Editing a minibinder against the ribonuclease VapC

The surface of bacterial ribonuclease VapC covered by this binder is mostly helical. One part offers aromatic and other nonpolar side chains, some on an adjoining loop, while another presents a row of acidic residues along a helix. The 64-residue minibinder meets the first part with its strands and the second with a helix of its own.

The target sequence: MRIVVLDTSALIRLYIPDGPFPDGLEEHLAAAWRAETTLVIPELALVEIAQVLWKKEKAGKIRPSESQEIIAAVMDLPLEVVGHRTFLMDSLTFARRHGLTVYDAVFLSLAAKRGAELVTADSRLKKAFIDSEKYI

The starting binder: MSALRLRLIEPDPDGRFWIVRDEDGRFYIYDFELGEPVSYALDTFFAARRELRELAEEAEAARQ

Folding the sequences together gives this model.
Amino acid sequence: MRIVVLDTSALIRLYIPDGPFPDGLEEHLAAAWRAETTLVIPELALVEIAQVLWKKEKAGKIRPSESQEIIAAVMDLPLEVVGHRTFLMDSLTFARRHGLTVYDAVFLSLAAKRGAELVTADSRLKKAFIDSEKYI
Amino acid sequence: MSALRLRLIEPDPDGRFWIVRDEDGRFYIYDFELGEPVSYALDTFFAARRELRELAEEAEAARQ
């Protein structure tokens, strides 16, 4: 079974179309609903989603009812939510190597640990993922 | 131009109705029994989720 890591930007883009649909998201999400693919996120992504939604509320871009529905929808997605303990040190290593925040590198290290593809709307993180595959 | 591409987002519990999204970020409800969209364009995920629930409830009531 294929394993796919989603980052926070991809999850937000799924429900709020304020930019292009992330490459690969359509195919992997459809496969996940068919139970052919496992979607994985670190628990941190849930907190980041809430923060992004709160910022959009403060900017007047969405109403609280929209945020509530998006959070409910994320909780209904066929997601495996994982803790960070087993890849936290690797996240720091990836952050140093790629010039990323540790918060972003968590997604990269999780993808590496699970042998997973990474779906992201963030071009810097996408580039770091591609570069990290060259060292494997 | 190519035919409109609709991306599957979320099904109702029975899998008949789906929230779908076009390339422009508009949402629709697609009915897999009819094989076509059954809503006009919806501007937000919130509106789409509400419409999905309403259509699913109507279909359930019609089966009674």

Nothing here is measured: every structure and outcome is a computed prediction. Each step edits the running best, which at first is the starting binder, and edits carry forward only if they improve on it.

Step 1 is P11V, replacing a proline in the binder's first strand that rests against target W33. The predicted consequence is greatly weakened binding. The variant has no reliable placement on the target, so its contacts cannot be read. Valine is also nonpolar, which suggests that proline's ring shape or backbone restraint is what matters.

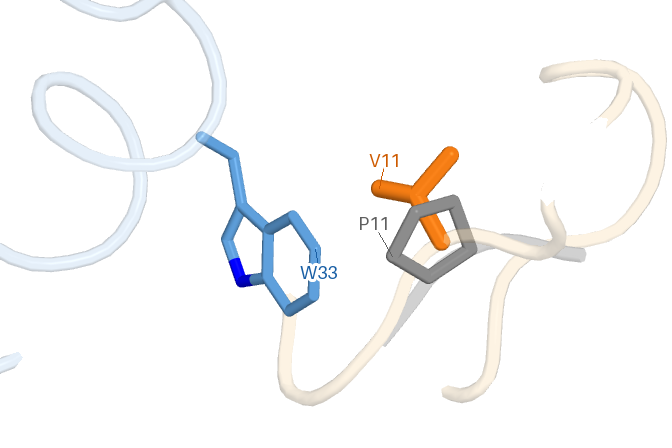
P11V beside target W33, with the old side chain gray, the new one orange and the target's residues blue. Dashes in these pictures mark polar contacts in a single prediction; only those that persist from model to model count as bonds in the text.

Step 2 is E10R/R21K/F46Y. Binder E10 touches target W33, and binder F46 lies against target S65, E66 and E69. Binder R21 hydrogen-bonds to the target backbone at R13 and L14 and touches its P17 and F21. The modelled interface is much worse than that of the running best. No dependable pose emerges, and the charge reversal cannot be separated from the two milder edits.

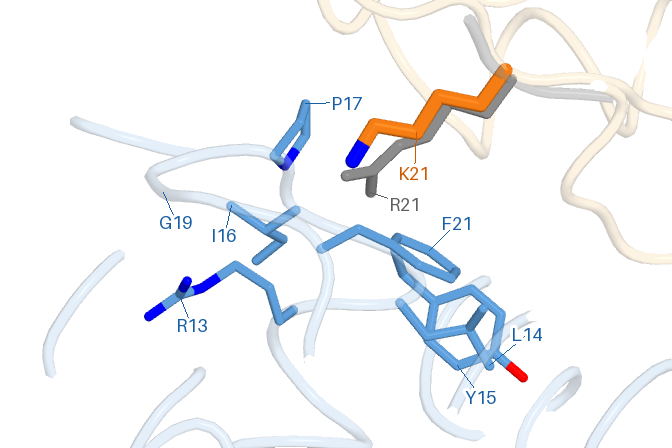
R21K near target R13, L14, P17 and F21, overlaid on the earlier pose.

Step 3 is R5P/G25V/R53Q. Binder R5 and R53 form salt bridges with target E26 and E69 respectively, while binder G25 grazes target P17. This variant is expected to lose much of its affinity. The proline touches target E26 and E27, the valine meets target P17, and binder F27 gains target Y15, but the glutamine finds no steady partner. Binder R7 also loses its salt bridge to target E26, and target W33 loses its backbone hydrogen bond with binder I9 and its contact with binder E10. The added packing probably cannot repay so many lost polar links.

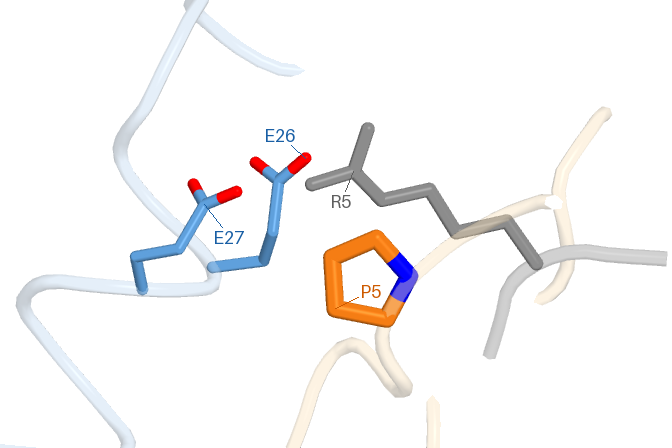
R5P beside target E26 and E27, with the old binder overlaid on the new pose.

Step 4 is E10L/G25W/T44Y, at binder positions that touch target W33, skim P17 and touch E66, in that order. The predicted effect on affinity is strongly detrimental. The complex becomes too uncertain to inspect, though two large new rings could plausibly crowd the interface.

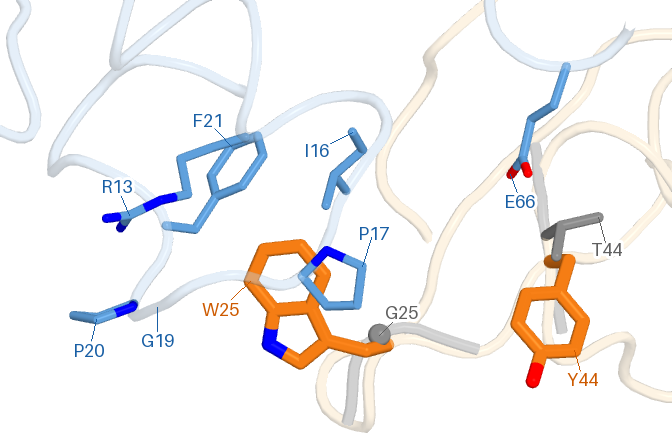
G25W and T44Y with target P17, F21 and E66.

Step 5 is F45L/F46R/R49N, all in the binder's helix. F45 sits against target Y15 and A73, and F46 against target S65, E66 and E69. R49 touches target A73 and forms salt bridges with its E69 and D76. Taken together, the edits appear to disfavor binding heavily in the model, which finds no convincing pose. An extra arginine near the acidic row apparently cannot replace what is removed.

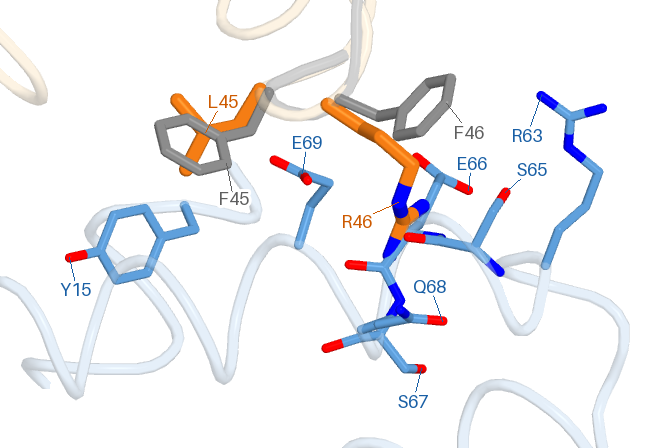
F45L and F46R near target Y15, S65, E66 and E69, overlaid on the earlier pose.

Step 6 is L8V/R21D/F27V. Binder L8 brushes target L29, binder R21 bonds to the target backbone, and binder F27 leans on target P17. The computed consequence is far weaker binding, with no trustworthy placement. Aspartate cannot donate arginine's hydrogen bonds and valine lacks phenylalanine's reach, so either could contribute.

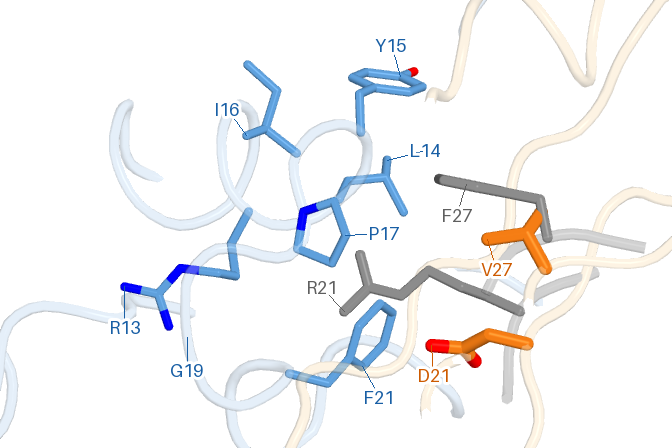
R21D and F27V near target R13, L14 and P17, overlaid on the earlier pose.

Step 7 is E10M/F27L/R49K, changing binder contacts with target W33, target P17 and the target's acidic pair E69 and D76. The predicted interface falls far below that of the running best, and the pose is unresolved. Keeping a positive charge at binder position 49 is not enough in this combination.

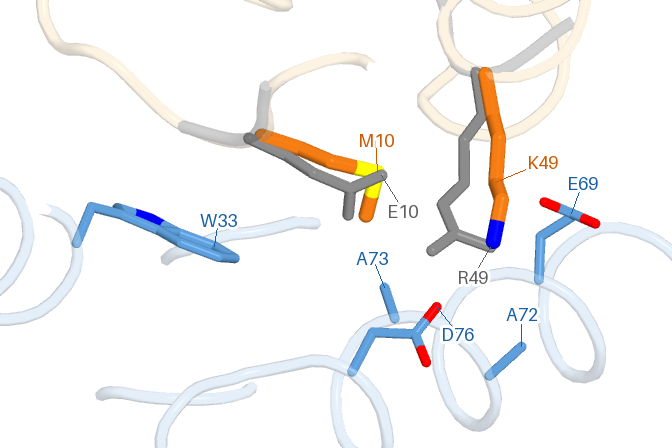
R49K and E10M with target W33, E69 and D76, overlaid on the earlier pose.

Step 8 is R21Q alone, replacing the binder arginine that bonds to the backbone of target R13 and L14. The variant is expected to keep about the affinity of the running best, and is not adopted. Glutamine retains the bond to target L14 and the contacts with its P17 and F21, while binder F27 picks up target Y15. The charge and the bond to target R13 therefore seem dispensable.

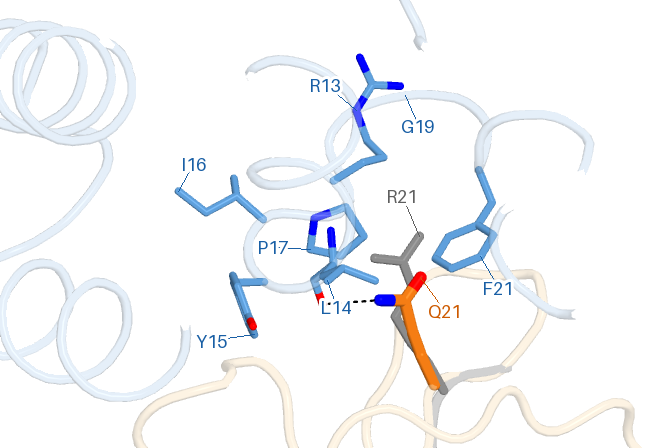
R21Q among target R13, L14, P17 and F21.

Step 9 is W18Y, in the binder's second strand, where the tryptophan lies against target W33. The modelled effect on affinity is severely detrimental. There is no secure pose to examine, but tyrosine's smaller ring may cover target W33 less well or give the binder's own strands less support.

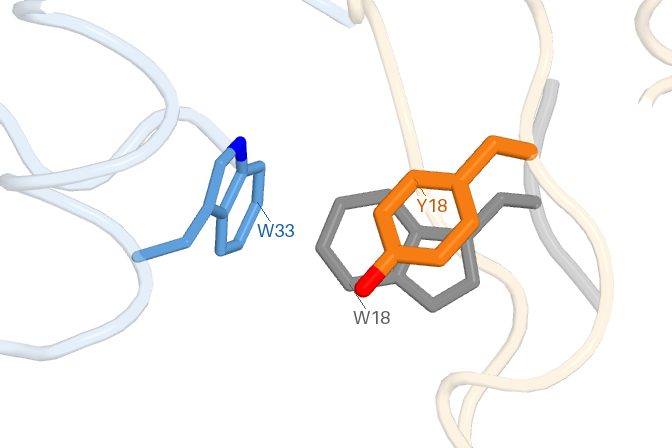
W18Y beside target W33.

Step 10 is R53P, at a binder helix position that forms a salt bridge with target E69. Taken on its own, the edit is predicted to disfavor binding sharply, and the binder's placement becomes uncertain. Proline both removes the charge and tends to break helices, and either could be responsible.

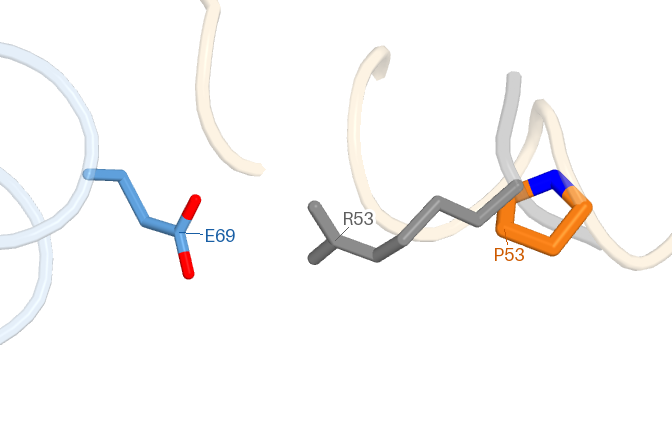
R53P beside target E69.

Step 11 is I9E/T44S/F45L. Binder I9 nestles against target L14 and F21 and makes a backbone hydrogen bond with its W33. Binder T44 touches target E66, and binder F45 touches target Y15 and A73. The expected consequence is much weaker binding, with no clear docking arrangement. Putting a charge against a nonpolar patch is a likely cost, although it is not isolated here.

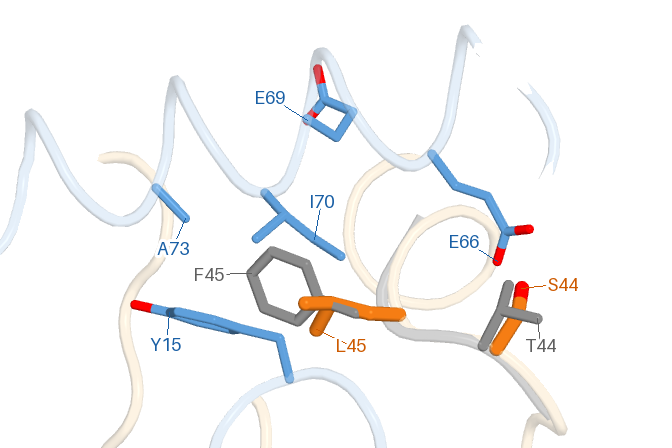
F45L and T44S near target Y15, E66 and A73, overlaid on the earlier pose.

Step 12 is F46V, replacing the binder ring that lies across target S65, E66 and E69. The computed interface is about equal to that of the running best, which stays unchanged. Valine lets go of target S65 but still touches both glutamates. This polar stretch seems to have no particular need for an aromatic partner.

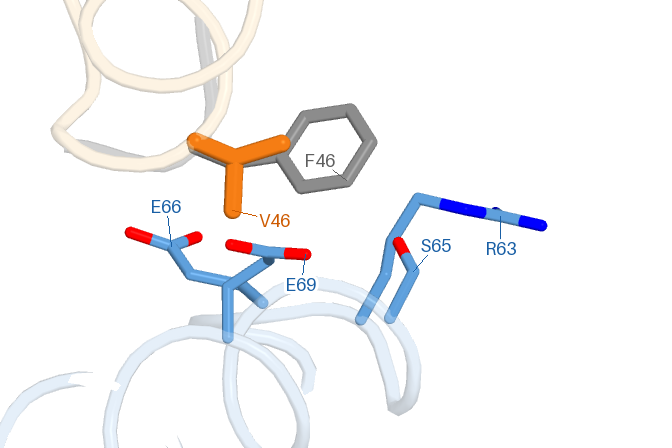
F46V beside target S65, E66 and E69.

Step 13 is R49E, at the binder arginine that pairs with target E69 and D76. The variant is predicted to lose a great deal of affinity. No credible pose remains, and repulsion is the natural reading, since a negative side chain would now face two others.

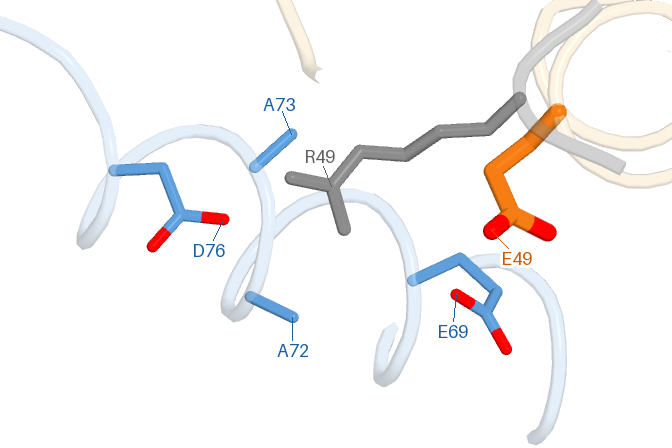
R49E with target E69, A72, A73 and D76.

Step 14 is F45M, changing the binder ring that rests on target Y15 and A73. The expected effect on affinity is highly detrimental, and the model cannot place the binder with confidence. Methionine is nonpolar but flexible, so the site may depend on a flat, rigid ring.

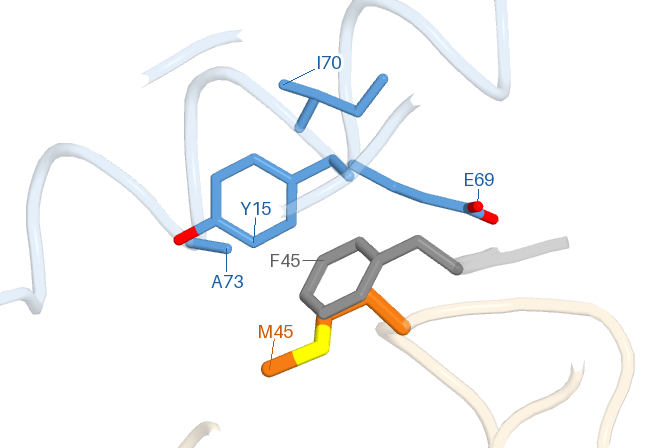
F45M among target Y15, I70 and A73.

Step 15 is F46A, again at the binder phenylalanine facing target S65, E66 and E69. Taken on its own, the edit appears to favor binding in the model, and the variant becomes the running best. Alanine touches both glutamates and adds a backbone hydrogen bond with target E66, while binder R49 now reaches target A72. A side chain smaller than valine may let the helix settle more snugly.

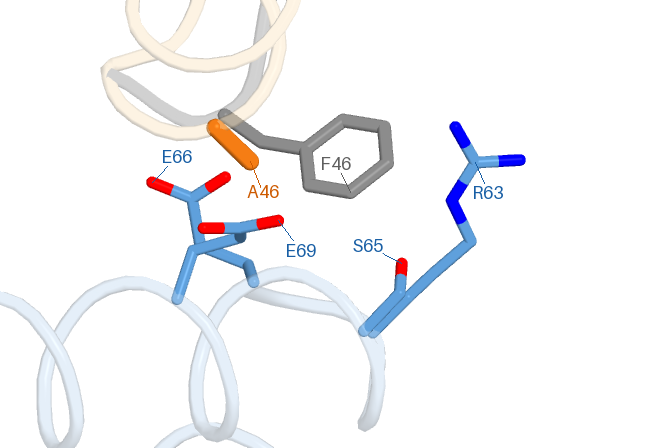
F46A beside target S65, E66 and E69.

Step 16 is I9Y/F45Y/A46N. In the new running best, binder I9 touches target L14, Y15 and F21, binder F45 touches target Y15, I70 and A73, and binder A46 meets target E66 and E69. The predicted consequence is a steep fall in binding, without a reliable pose. All three side chains grow, so crowding is a reasonable guess.

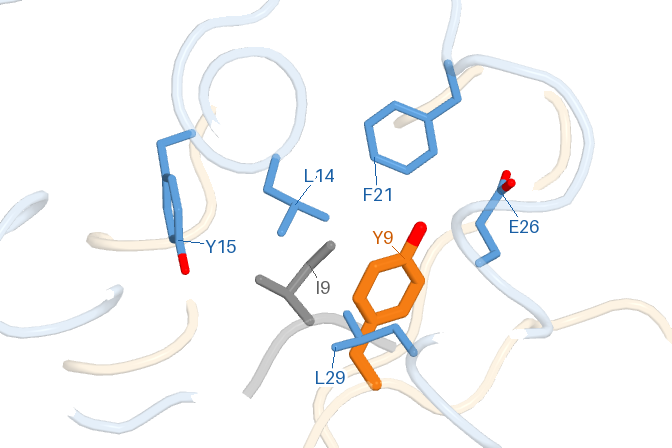
I9Y among target L14, Y15, F21 and L29.

Step 17 is R7M/L8E/F45E. Binder R7 touches target F21 and pairs with its E26, binder L8 skims target L29, and binder F45 rests on target Y15, I70 and A73. The modelled interface is far poorer than that of the running best, and its geometry is unclear. Losing a salt bridge and bringing new negative charges toward an acidic target may both hurt.

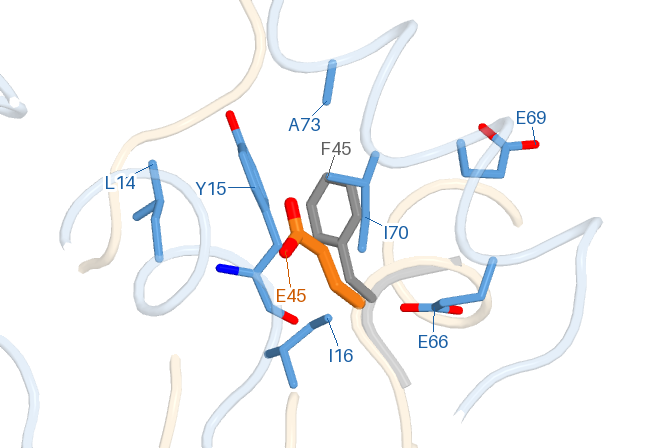
F45E near target Y15, I70 and A73, overlaid on the earlier pose.

Step 18 is R7Y/F27Y/A46G. Binder R7 contacts target F21 and E26, binder F27 contacts target P17, and binder A46 contacts target E66 and E69. The variant is expected to roughly match the running best in affinity, and is not carried forward. Binder Y7 keeps both neighbors without the salt bridge, and binder G46 keeps only the backbone bond. Binder Y27 touches target Y15 and P17 and hydrogen-bonds to the target backbone at L14 and Y15. Elsewhere, target L14 loses its packing with binder I9 and its bond with binder R21, and binder R49 stops packing against target E69. The gains and losses may simply cancel.

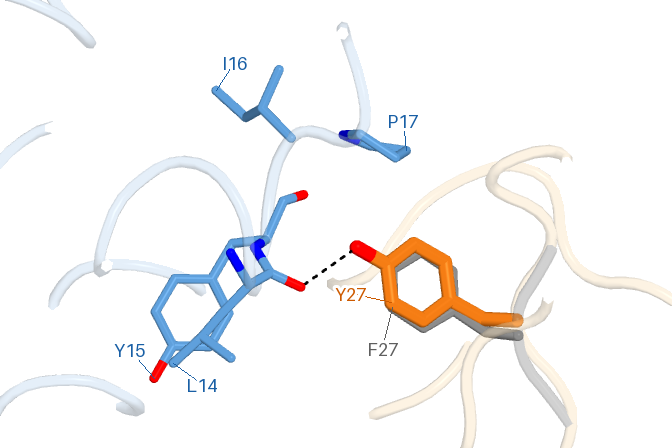
F27Y beside target L14, Y15 and P17.

Step 19 is R5H/R21Q/F27W. Binder R5 pairs with target E26, binder R21 bonds to the backbone of target R13 and L14, and binder F27 leans on target P17. The predicted effect on affinity is beneficial, and all three edits join F46A in the running best. Histidine touches and hydrogen-bonds to target E26, glutamine only brushes target L14, P17 and F21, and tryptophan spans target Y15 and P17. The broader ring is an appealing explanation, especially as R21Q alone is about neutral in the starting binder, but no variant isolates it.

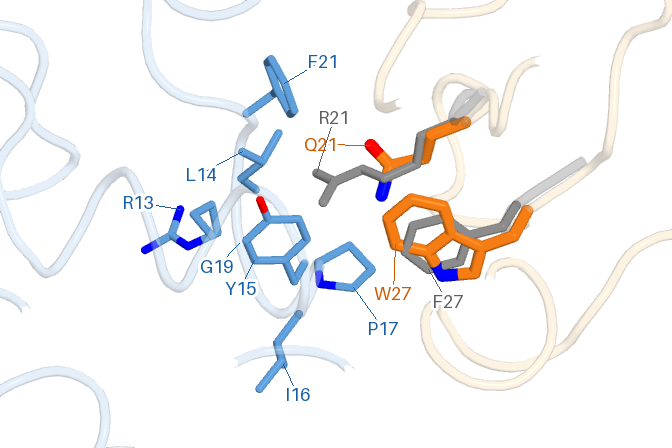
R21Q and F27W with target L14, Y15, P17 and F21.

The best design overall is R5H/R21Q/F27W/F46A. It is predicted to bind far better than the starting binder, and its interface is modelled with confidence.

Its sequence: MSALHLRLIEPDPDGRFWIVQDEDGRWYIYDFELGEPVSYALDTFAAARRELRELAEEAEAARQ

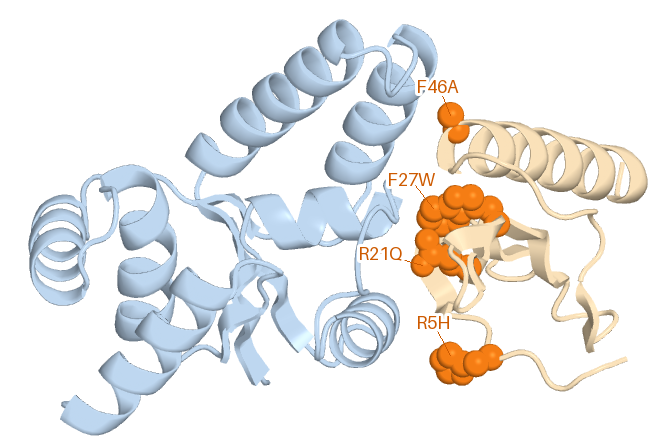
The final complex, with the target pale blue, the binder pale orange and the side chains of R5H/R21Q/F27W/F46A as orange spheres.

On the nonpolar part of VapC, the predictions favor closely fitted side chains. Binder P11 and W18 meet target W33, and binder F45 meets target Y15, I70 and A73. Even a mild single edit at any of these three costs much predicted affinity. Binder I9 covers target L14 and F21 and makes a backbone bond with its W33, and binder W27 covers target Y15 and P17, though both positions are only ever edited alongside others.

On the acidic helix, the predictions favor arginines at binder positions 49 and 53, both facing target E69 and the former also reaching target D76, with a small alanine at binder position 46. Binder positions 5, 7 and 21 look more accommodating: the best design meets target E26 with histidine and arginine, and a neutral glutamine serves at 21. The clearest things to avoid are negative charge facing the acidic row, proline within the binder's helix, and reshaping the binder rings at positions 11, 18 and 45.